Reading a nanobody interface with a rhodanese domain protein

The target is a rhodanese domain-containing protein from a Porticoccaceae bacterium, possibly a single domain of it: MDYLNLENLKLLSSHLKIIDLRHPNEASSLRINQKNIEVLSIPYYLLKTNLSNLNKETHYALYCKDGIMSRLQAGILKDKGFTKISVIRDLSEQT

The starting binder is a nanobody of 119 residues: QVKLEESGGGLVQAGRSLRLSCAASEHTFSDYWMGWFRQAPGKERESVAVIDPSGSKPSYADSVKGRFTISRDNAKKTLYLQMNSLKPEDTAVYYCAAFKLEYLVISSWGQGTQVTVSS

Folding the sequences together gives this model.
Amino acid sequence: MDYLNLENLKLLSSHLKIIDLRHPNEASSLRINQKNIEVLSIPYYLLKTNLSNLNKETHYALYCKDGIMSRLQAGILKDKGFTKISVIRDLSEQT
Amino acid sequence: QVKLEESGGGLVQAGRSLRLSCAASEHTFSDYWMGWFRQAPGKERESVAVIDPSGSKPSYADSVKGRFTISRDNAKKTLYLQMNSLKPEDTAVYYCAAFKLEYLVISSWGQGTQVTVSS
């Protein structure tokens, strides 16, 4: 399975944005916030209170460490009318 | 699964142009984002350009902006890369790829076409 990695996602910067669902301490990590792609740091427990700041026409790719919270939050966003949602696999893991 | 076949590679002098084509064998071509990737000897495969299903929103790596143009013809199920002002550092095997944003997974790769730019 050849997943698009974060470096490839840079070319999609005008077409999608990343929501980093990790706790702020982890979200300060180097893996997401260093490129030309817009990354929104919204911990999973604050996502519901931030829905009014999100655009339903924008494609959002959700990131967390193991993908479990990203899948759960993707379902919640879809229930709220966000139809353009993806889940990013943890690309730091090379197995 | 979309089968993809690249063509148009070759040996060319720096400053010249090449046009790569990628023919798809499947009717769902227009459902896919398409991209060109390249792999130079000893390097990892890197993205060069991507284009949305409609063909209206191309995006480029910084190293090729202003020189390369990605386009697609959905009626012919063909993806193109016009490469102008070629440089020796553009030497690589070029691959076309199809993917959907919903999955962030490359659905298909072509076999690759060699582009060699001599100085």

The site includes the target's helical residues Asn8, Leu9, Leu11 and Leu12, and its strand residues Ala61, Ile85, Ser86 and Val87. Loops contribute Asp2, Tyr3, Leu4, Ser14, His15, Leu16, His59 and Ile88. Numbering runs sequentially along each chain, without an antibody numbering scheme. Every structure and outcome here is a computed prediction, and no binding has been measured. Each variant makes one replacement in the best design so far and is compared with that design.

Val50Phe changes CDR2 of the starting binder, which has no reliable pose and so no contacts to assign to the valine. Is this variant predicted to strengthen or weaken binding? It is predicted to strengthen it greatly. The binder now takes a defined position, with Phe50 against the target's Asn8, Leu11 and Leu12. The larger nonpolar ring probably covers helix surface that valine cannot reach. Phe50 is carried forward.

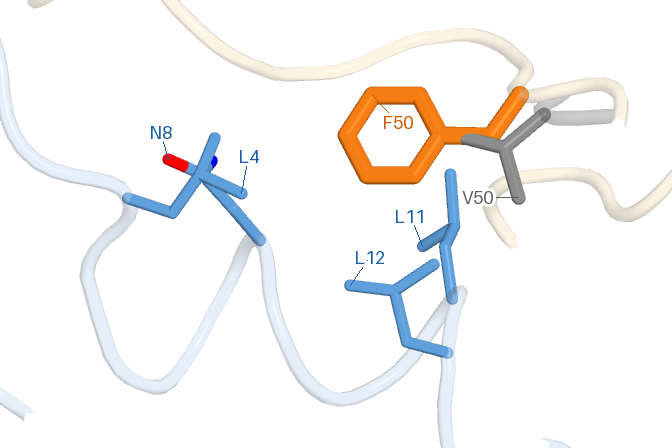
Val50Phe is shown with the old side chain in gray, the new one in orange, and the target's Leu4, Asn8, Leu11 and Leu12 in blue. In every panel, a dashed line is a polar contact in that particular model; some don't hold up in repeat predictions, and the text doesn't count them.

Phe99Tyr adds a hydroxyl to a CDR3 ring that rests on the target's Leu4 and Leu12. Would you expect it to destabilise the complex? Yes, the complex is likely destabilised, and severely. No dependable pose remains. The hydroxyl may be crowded between the leucines, or buried there without a hydrogen-bond partner. Phe99 stays.

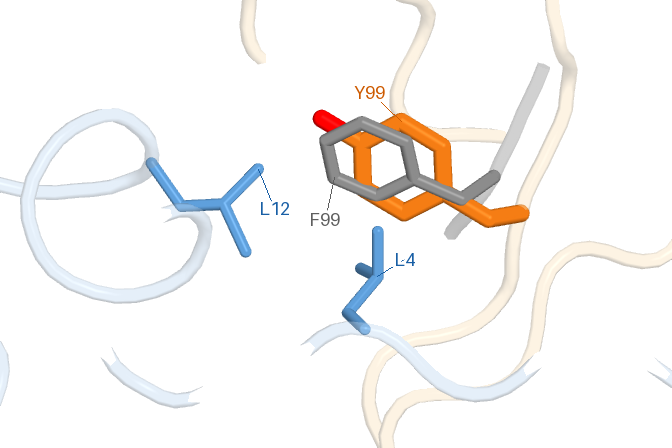
Phe99Tyr is shown with the target's Leu4 and Leu12.

Trp33Gln alters CDR1, where the tryptophan lies against the target's Leu12 and His15. How would it change the interaction? It is predicted to weaken it. Gln33 makes no lasting contact with the target, which suggests that a flexible, polar side chain is a poor substitute for a flat ring here. The replacement is dropped.

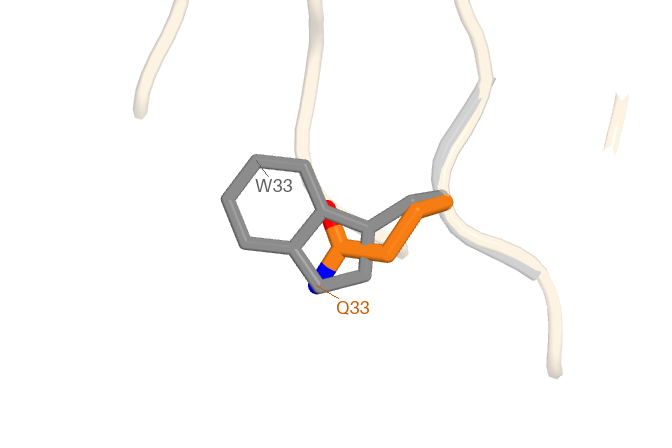
Trp33Gln is shown with the old binder laid onto the new pose, and no target residue is near enough to be drawn.

Val105Leu lengthens a CDR3 side chain that touches the target's Met1 and Tyr3. Does this variant hold on more tightly? Seemingly yes, according to the prediction. Leu105 keeps both contacts and adds the target's Asp2, while the neighbouring binder residue Leu104 gains the target's Ile88. The extra reach may seat this part of the loop better along the start of the target chain. Leu105 joins Phe50 in the best design so far.

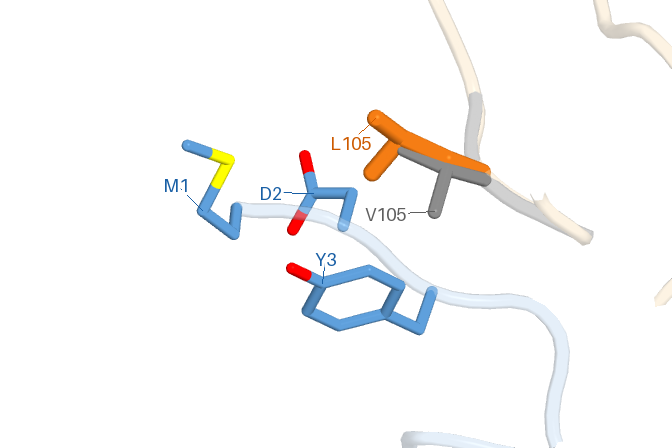
Val105Leu is shown with the target's Met1, Asp2 and Tyr3.

Leu101Val shortens a CDR3 residue that contacts the target's Leu12 and forms a backbone hydrogen bond to its Ser86. Is binding predicted to strengthen or weaken? It is predicted to weaken sharply. The hydrogen bond survives, but Val101 misses Leu12. The binder's Trp33 and Lys57 also leave the target's His15, and its Glu102 trades a backbone bond to Ser86 for a salt bridge with the target's Lys78. Valine seems too short to hold the loop in place, so Leu101 stays.

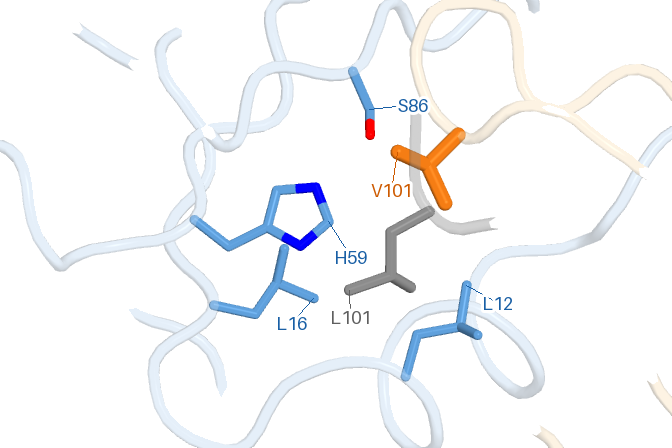
Leu101Val is shown with the target's Leu12, Leu16, His59 and Ser86.

Glu102Asn puts a shorter, neutral side chain on a CDR3 residue that has a backbone hydrogen bond to the target's Ser86. Would you expect it to destabilise the complex? Yes, it likely does. The bond disappears, and Asn102 only grazes the target's His59, Ile85 and Ser86, although the binder's Leu101 gains His59. Since the lost bond involves the backbone, the side chain may act indirectly through the shape of the loop. Glu102 is kept.

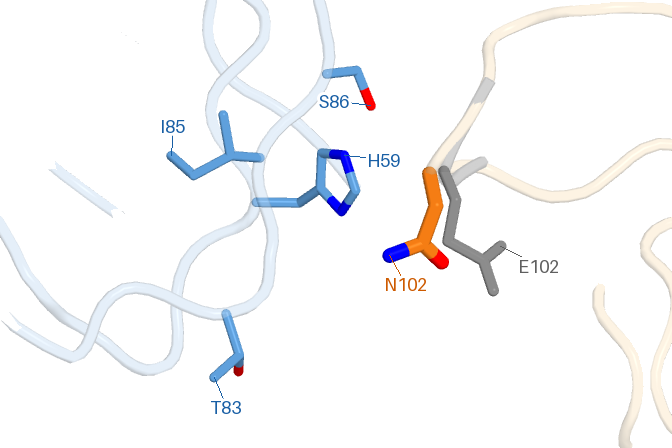
Glu102Asn is shown with the target's His59, Thr83, Ile85 and Ser86.

Phe50Trp enlarges the CDR2 ring that covers the target's Asn8, Leu11 and Leu12. How would it change the interaction? It is predicted to weaken it greatly. The pose shifts, with Trp50 touching the target's Leu12 and Lys84 and hydrogen bonding to the Leu12 backbone. The binder's framework residues Phe37 and Arg45 now meet the target's Leu11, but its Trp33 loses Leu12 and His15, and its Ser47 loses a hydrogen bond to Asn8. The double ring is probably too bulky for the earlier arrangement, and Phe50 stays.

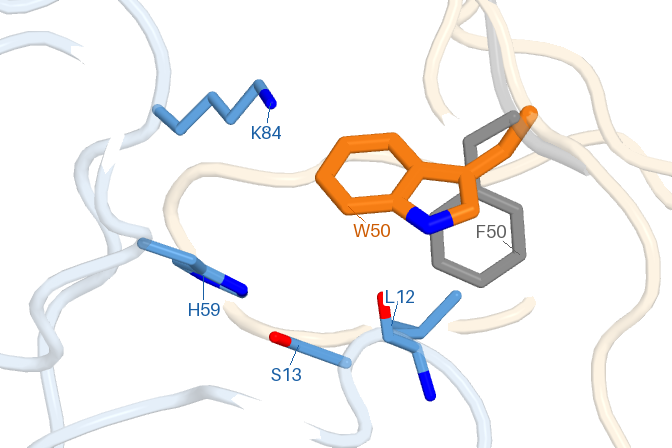
Phe50Trp is shown with the old binder laid onto the new pose, beside the target's Leu12, Ser13, His59 and Lys84.

Phe50Tyr adds just a hydroxyl to that same ring on the target's Asn8, Leu11 and Leu12. Does this variant hold on more tightly? Seemingly not; its predicted grip loosens a great deal. Tyr50 still lies on both leucines and even hydrogen bonds to the Asn8 backbone. The contacts do not explain so large a loss, though burying a polar group may cost more than the new bond repays. The replacement is dropped.

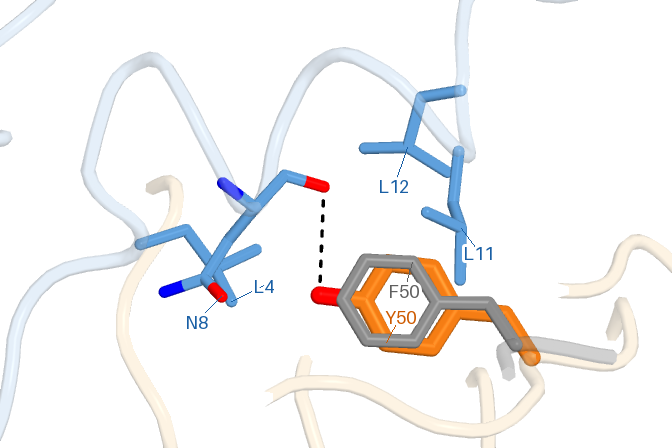
Phe50Tyr is shown with the target's Leu4, Asn8, Leu11 and Leu12.

Ser59Asp places a charge in CDR2, where the serine touches the target's Leu11 and hydrogen bonds to its backbone. Is binding predicted to strengthen or weaken? It is predicted to weaken. Asp59 forms a salt bridge with the target's Lys84 but gives up both interactions with Leu11. At ordinary pH, aspartate cannot donate a hydrogen bond from its side chain as serine can, and the salt bridge apparently fails to compensate. Ser59 stays.

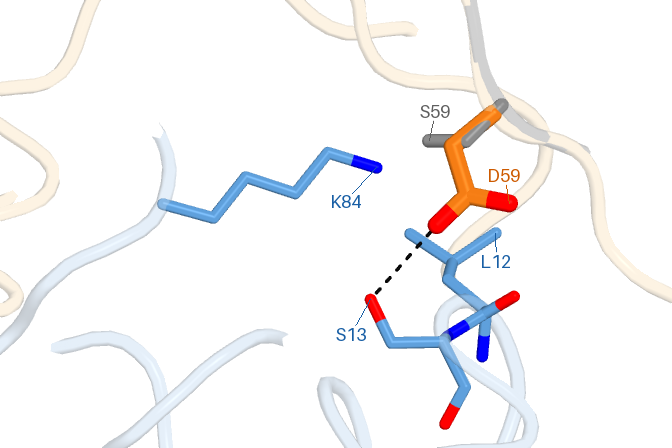
Ser59Asp is shown with the old binder laid onto the new pose, beside the target's Leu12, Ser13 and Lys84.

Trp33Arg exchanges the CDR1 ring on the target's Leu12 and His15 for a long, positive side chain. Would you expect it to destabilise the complex? Yes, the complex is likely less stable. Arg33 finds no consistent partner. The binder's Lys57 leaves the target's His15 and sits near the like charge of its Lys84, and CDR3 loses some contact with the target's Leu12 and Ser86. As with glutamine, a flexible polar group seems unable to settle on this patch, so the replacement is dropped.

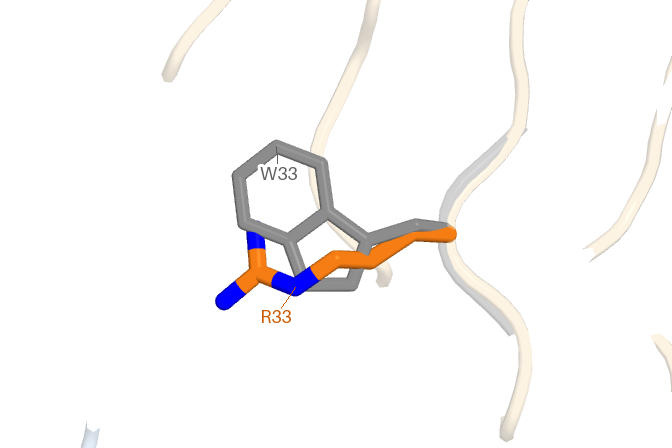
Trp33Arg is shown with the old binder laid onto the new pose, and no target residue lies within drawing range.

Lys57Gln removes the charge from a CDR2 residue that leans on the target's His15. How would it change the interaction? It likely wouldn't change it. Gln57 keeps the contact and adds a hydrogen bond to His15, with no predicted benefit. The positive charge appears dispensable, and the new bond may simply replace one to water. Lys57 is retained.

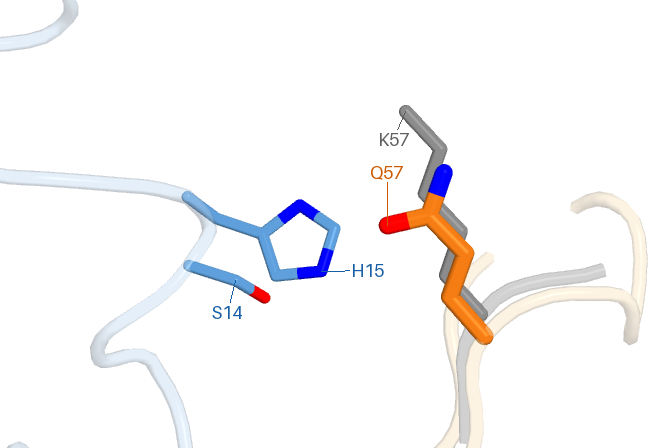
Lys57Gln is shown with the target's Ser14 and His15.

Leu104Ile moves a side-chain branch in CDR3. The leucine nestles among the target's Leu4, Leu9, Ser86 and Ile88, and its backbone hydrogen bonds to that of Leu4. Does this variant hold on more tightly? Seemingly not; its predicted grip is far looser, and the binder has no reliable pose. The two side chains have the same atoms, so shape is the likely cause: a branch next to the backbone may spoil the fit or the backbone pairing. Leu104 stays.

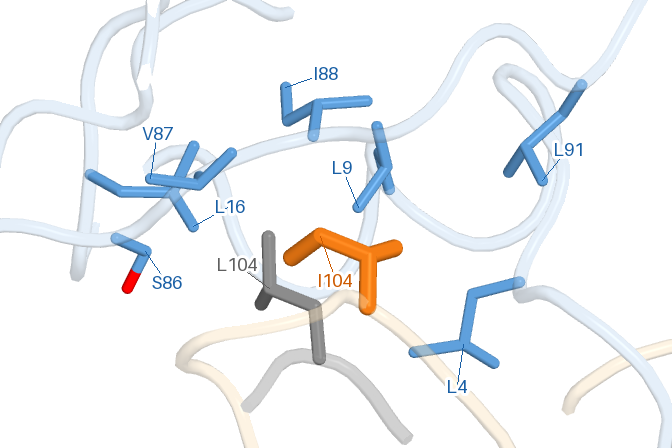
Leu104Ile is shown with the target's Leu4, Leu9, Leu16, Ser86, Val87, Ile88 and Leu91.

Phe99Met swaps the CDR3 ring on the target's Leu4 and Leu12 for a flexible nonpolar chain. Is binding predicted to strengthen or weaken? It is predicted to weaken. Met99 touches Leu4 alone. The binder's Leu101 and Glu102 lose their backbone bonds to the target's Ser86, and its Leu105 loses the target's Asp2. A rigid ring spanning both leucines may help position the rest of CDR3, and Phe99 is kept.

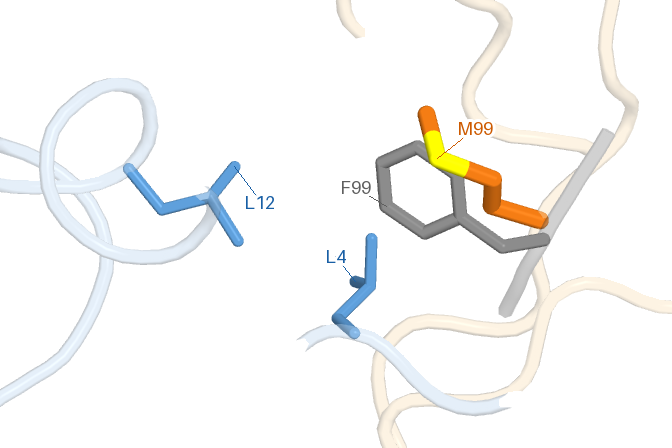
Phe99Met is shown with the target's Leu4 and Leu12.

Phe99Gly removes the side chain that bridges the target's Leu4 and Leu12. Would you expect it to destabilise the complex? Yes, the predicted loss of stability is large. The binder no longer has a well-defined placement. Glycine presumably leaves both leucines uncovered and makes the loop more flexible. The replacement is dropped.

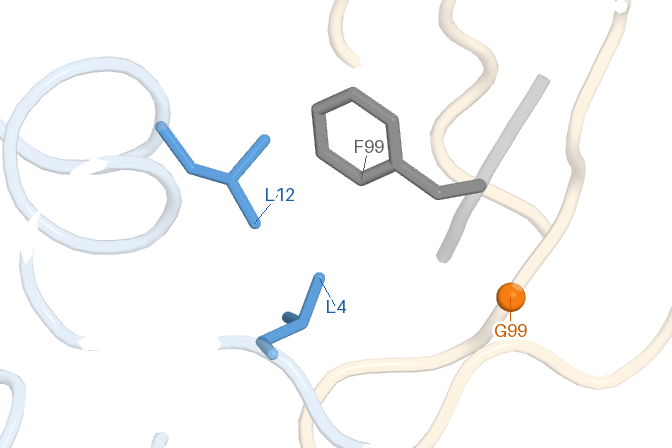
Phe99Gly is shown with the target's Leu4 and Leu12.

Leu104Lys brings a charge to the CDR3 position that touches the target's Leu4, Leu9, Ser86 and Ile88. How would it change the interaction? It is predicted to weaken it. Lys104 preserves the backbone pairing with Leu4 and the other contacts except Ile88, while the binder's Trp33 and Lys57 lose the target's His15. Lysine's carbon chain can probably stand in for part of leucine, but its charged tip is ill suited to this largely nonpolar pocket. Leu104 stays.

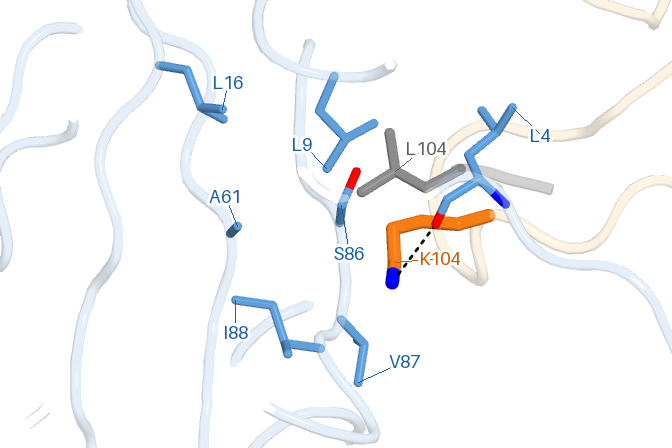
Leu104Lys is shown with the target's Leu4, Leu9, Leu16, Ala61, Ser86, Val87 and Ile88.

Leu104Met offers an unbranched, nonpolar chain where leucine meets the target's Leu4, Leu9, Ser86 and Ile88. Does this variant hold on more tightly? Seemingly not; its predicted grip loosens greatly. Met104 keeps the backbone pairing but also misses Ile88, and the binder's Phe99, Glu102 and Leu105 lose their links to the target's Leu12, Ser86 and Asp2 respectively. The pocket appears to favor leucine's particular shape, although the contacts leave it unclear why methionine fares worse than lysine. Leu104 is kept.

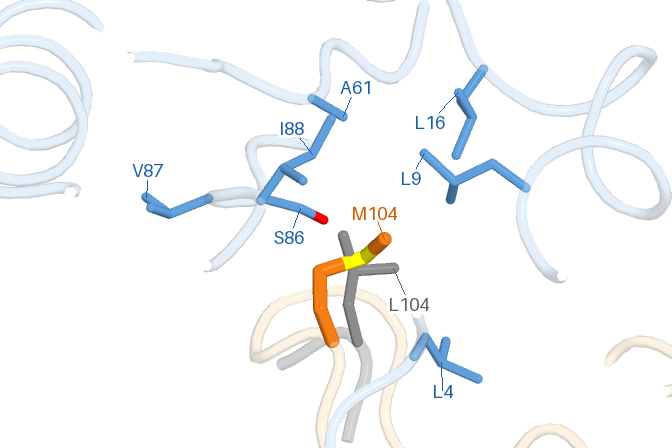
Leu104Met is shown with the target's Leu4, Leu9, Leu16, Ala61, Ser86, Val87 and Ile88.

Trp33Phe puts a smaller ring in CDR1, where tryptophan contacts the target's Leu12 and His15. Is binding predicted to strengthen or weaken? It is predicted to strengthen. Phe33 keeps both contacts, while the binder's Asp52 gains the target's His15 and its Leu101 gains the target's His59. Phenylalanine retains the flat face that glutamine and arginine lack, and its smaller size may let its neighbours come closer. Phe33 joins Phe50 and Leu105 in the best design so far.

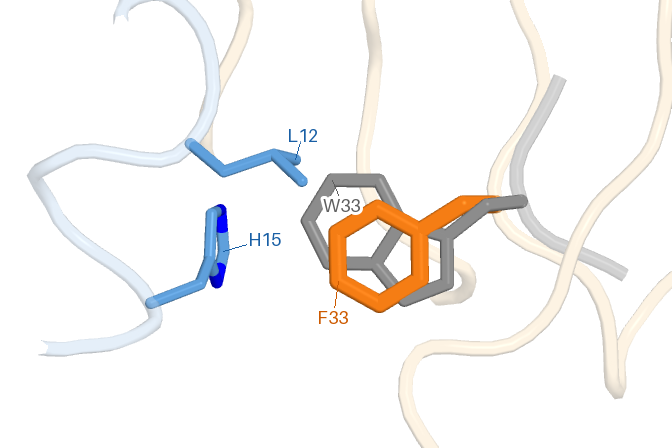
Trp33Phe is shown with the target's Leu12 and His15.

Phe99Leu substitutes a branched nonpolar side chain for the CDR3 ring on the target's Leu4 and Leu12. Would you expect it to destabilise the complex? Yes, it is likely destabilised by a wide margin. Leu99 reaches only Leu4. The binder's Leu101 moves from the target's Leu12 to Leu16, and its Ser59 and Leu105 lose the target's Leu11 and Asp2 respectively. As with methionine, being nonpolar seems insufficient without the ring's span. Phe99 stays.

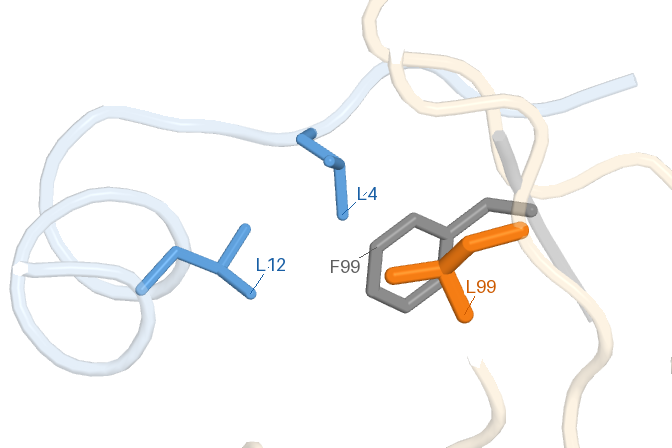
Phe99Leu is shown with the target's Leu4 and Leu12.

Leu101Ile rearranges a CDR3 side chain that now touches the target's Leu12 and His59, with a backbone hydrogen bond to its Ser86. How would it change the interaction? It likely wouldn't change it. Ile101 keeps all of these and adds a backbone hydrogen bond to His59. Isoleucine branches like valine but still reaches Leu12, suggesting that length matters more than branching here. With no predicted gain, Leu101 is retained.

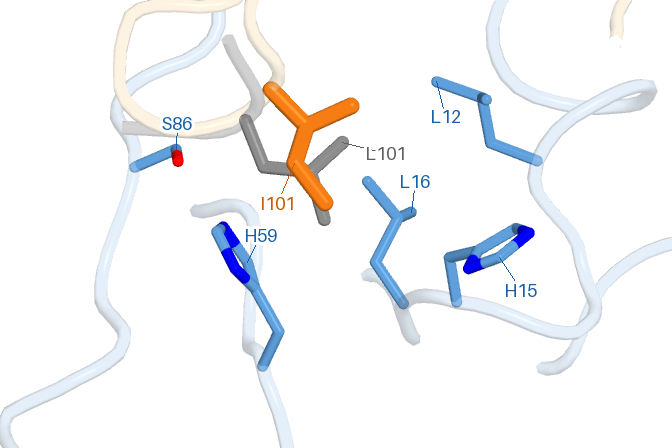
Leu101Ile is shown with the target's Leu12, His15, Leu16, His59 and Ser86.

The best design overall is Trp33Phe + Val50Phe + Val105Leu. It has a confidently modelled interface and is predicted to bind far better than the starting nanobody.

Its sequence is: QVKLEESGGGLVQAGRSLRLSCAASEHTFSDYFMGWFRQAPGKERESVAFIDPSGSKPSYADSVKGRFTISRDNAKKTLYLQMNSLKPEDTAVYYCAAFKLEYLLISSWGQGTQVTVSS

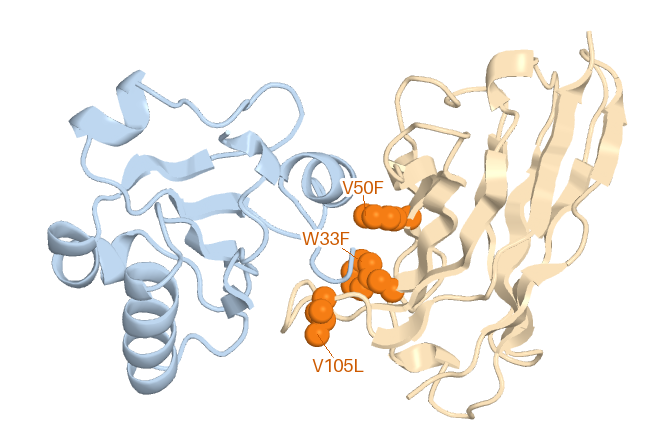
The whole final complex is shown with the target in pale blue, the binder in pale orange, and the side chains that differ from the start as orange spheres.

For this target, the predictions favor closely fitted nonpolar side chains around its Leu12 and Leu4. Phenylalanine is preferred at three binder positions: 33 against the target's Leu12 and His15, 50 against its Asn8, Leu11 and Leu12, and 99 across its Leu4 and Leu12. In CDR3, position 101 needs the reach of leucine or isoleucine, 104 favors leucine in the pocket formed by the target's Leu4, Leu9, Ser86 and Ile88, and 105 prefers leucine to valine beside the target's Asp2 and Tyr3.

Hydrogen bonds complete the modelled interface. The binder's Leu104 and Ile106 pair backbone to backbone with the target's Leu4 and Asp2, and its Leu101 has a backbone bond to Ser86. The binder's Ser47 and Ser59 bond to the target's Asn8 and Leu11 backbone. Position 57 accepts lysine or glutamine, while 102 does better with glutamate than asparagine.

The predictions argue against adding a hydroxyl at binder position 50 or 99, enlarging the ring at 50, giving up the ring at 33 or 99, shortening 101, reshaping or charging 104, and placing aspartate at 59. An added hydrogen bond or salt bridge does not by itself improve predicted binding here, so judge each replacement by its fit and by what its neighbours keep.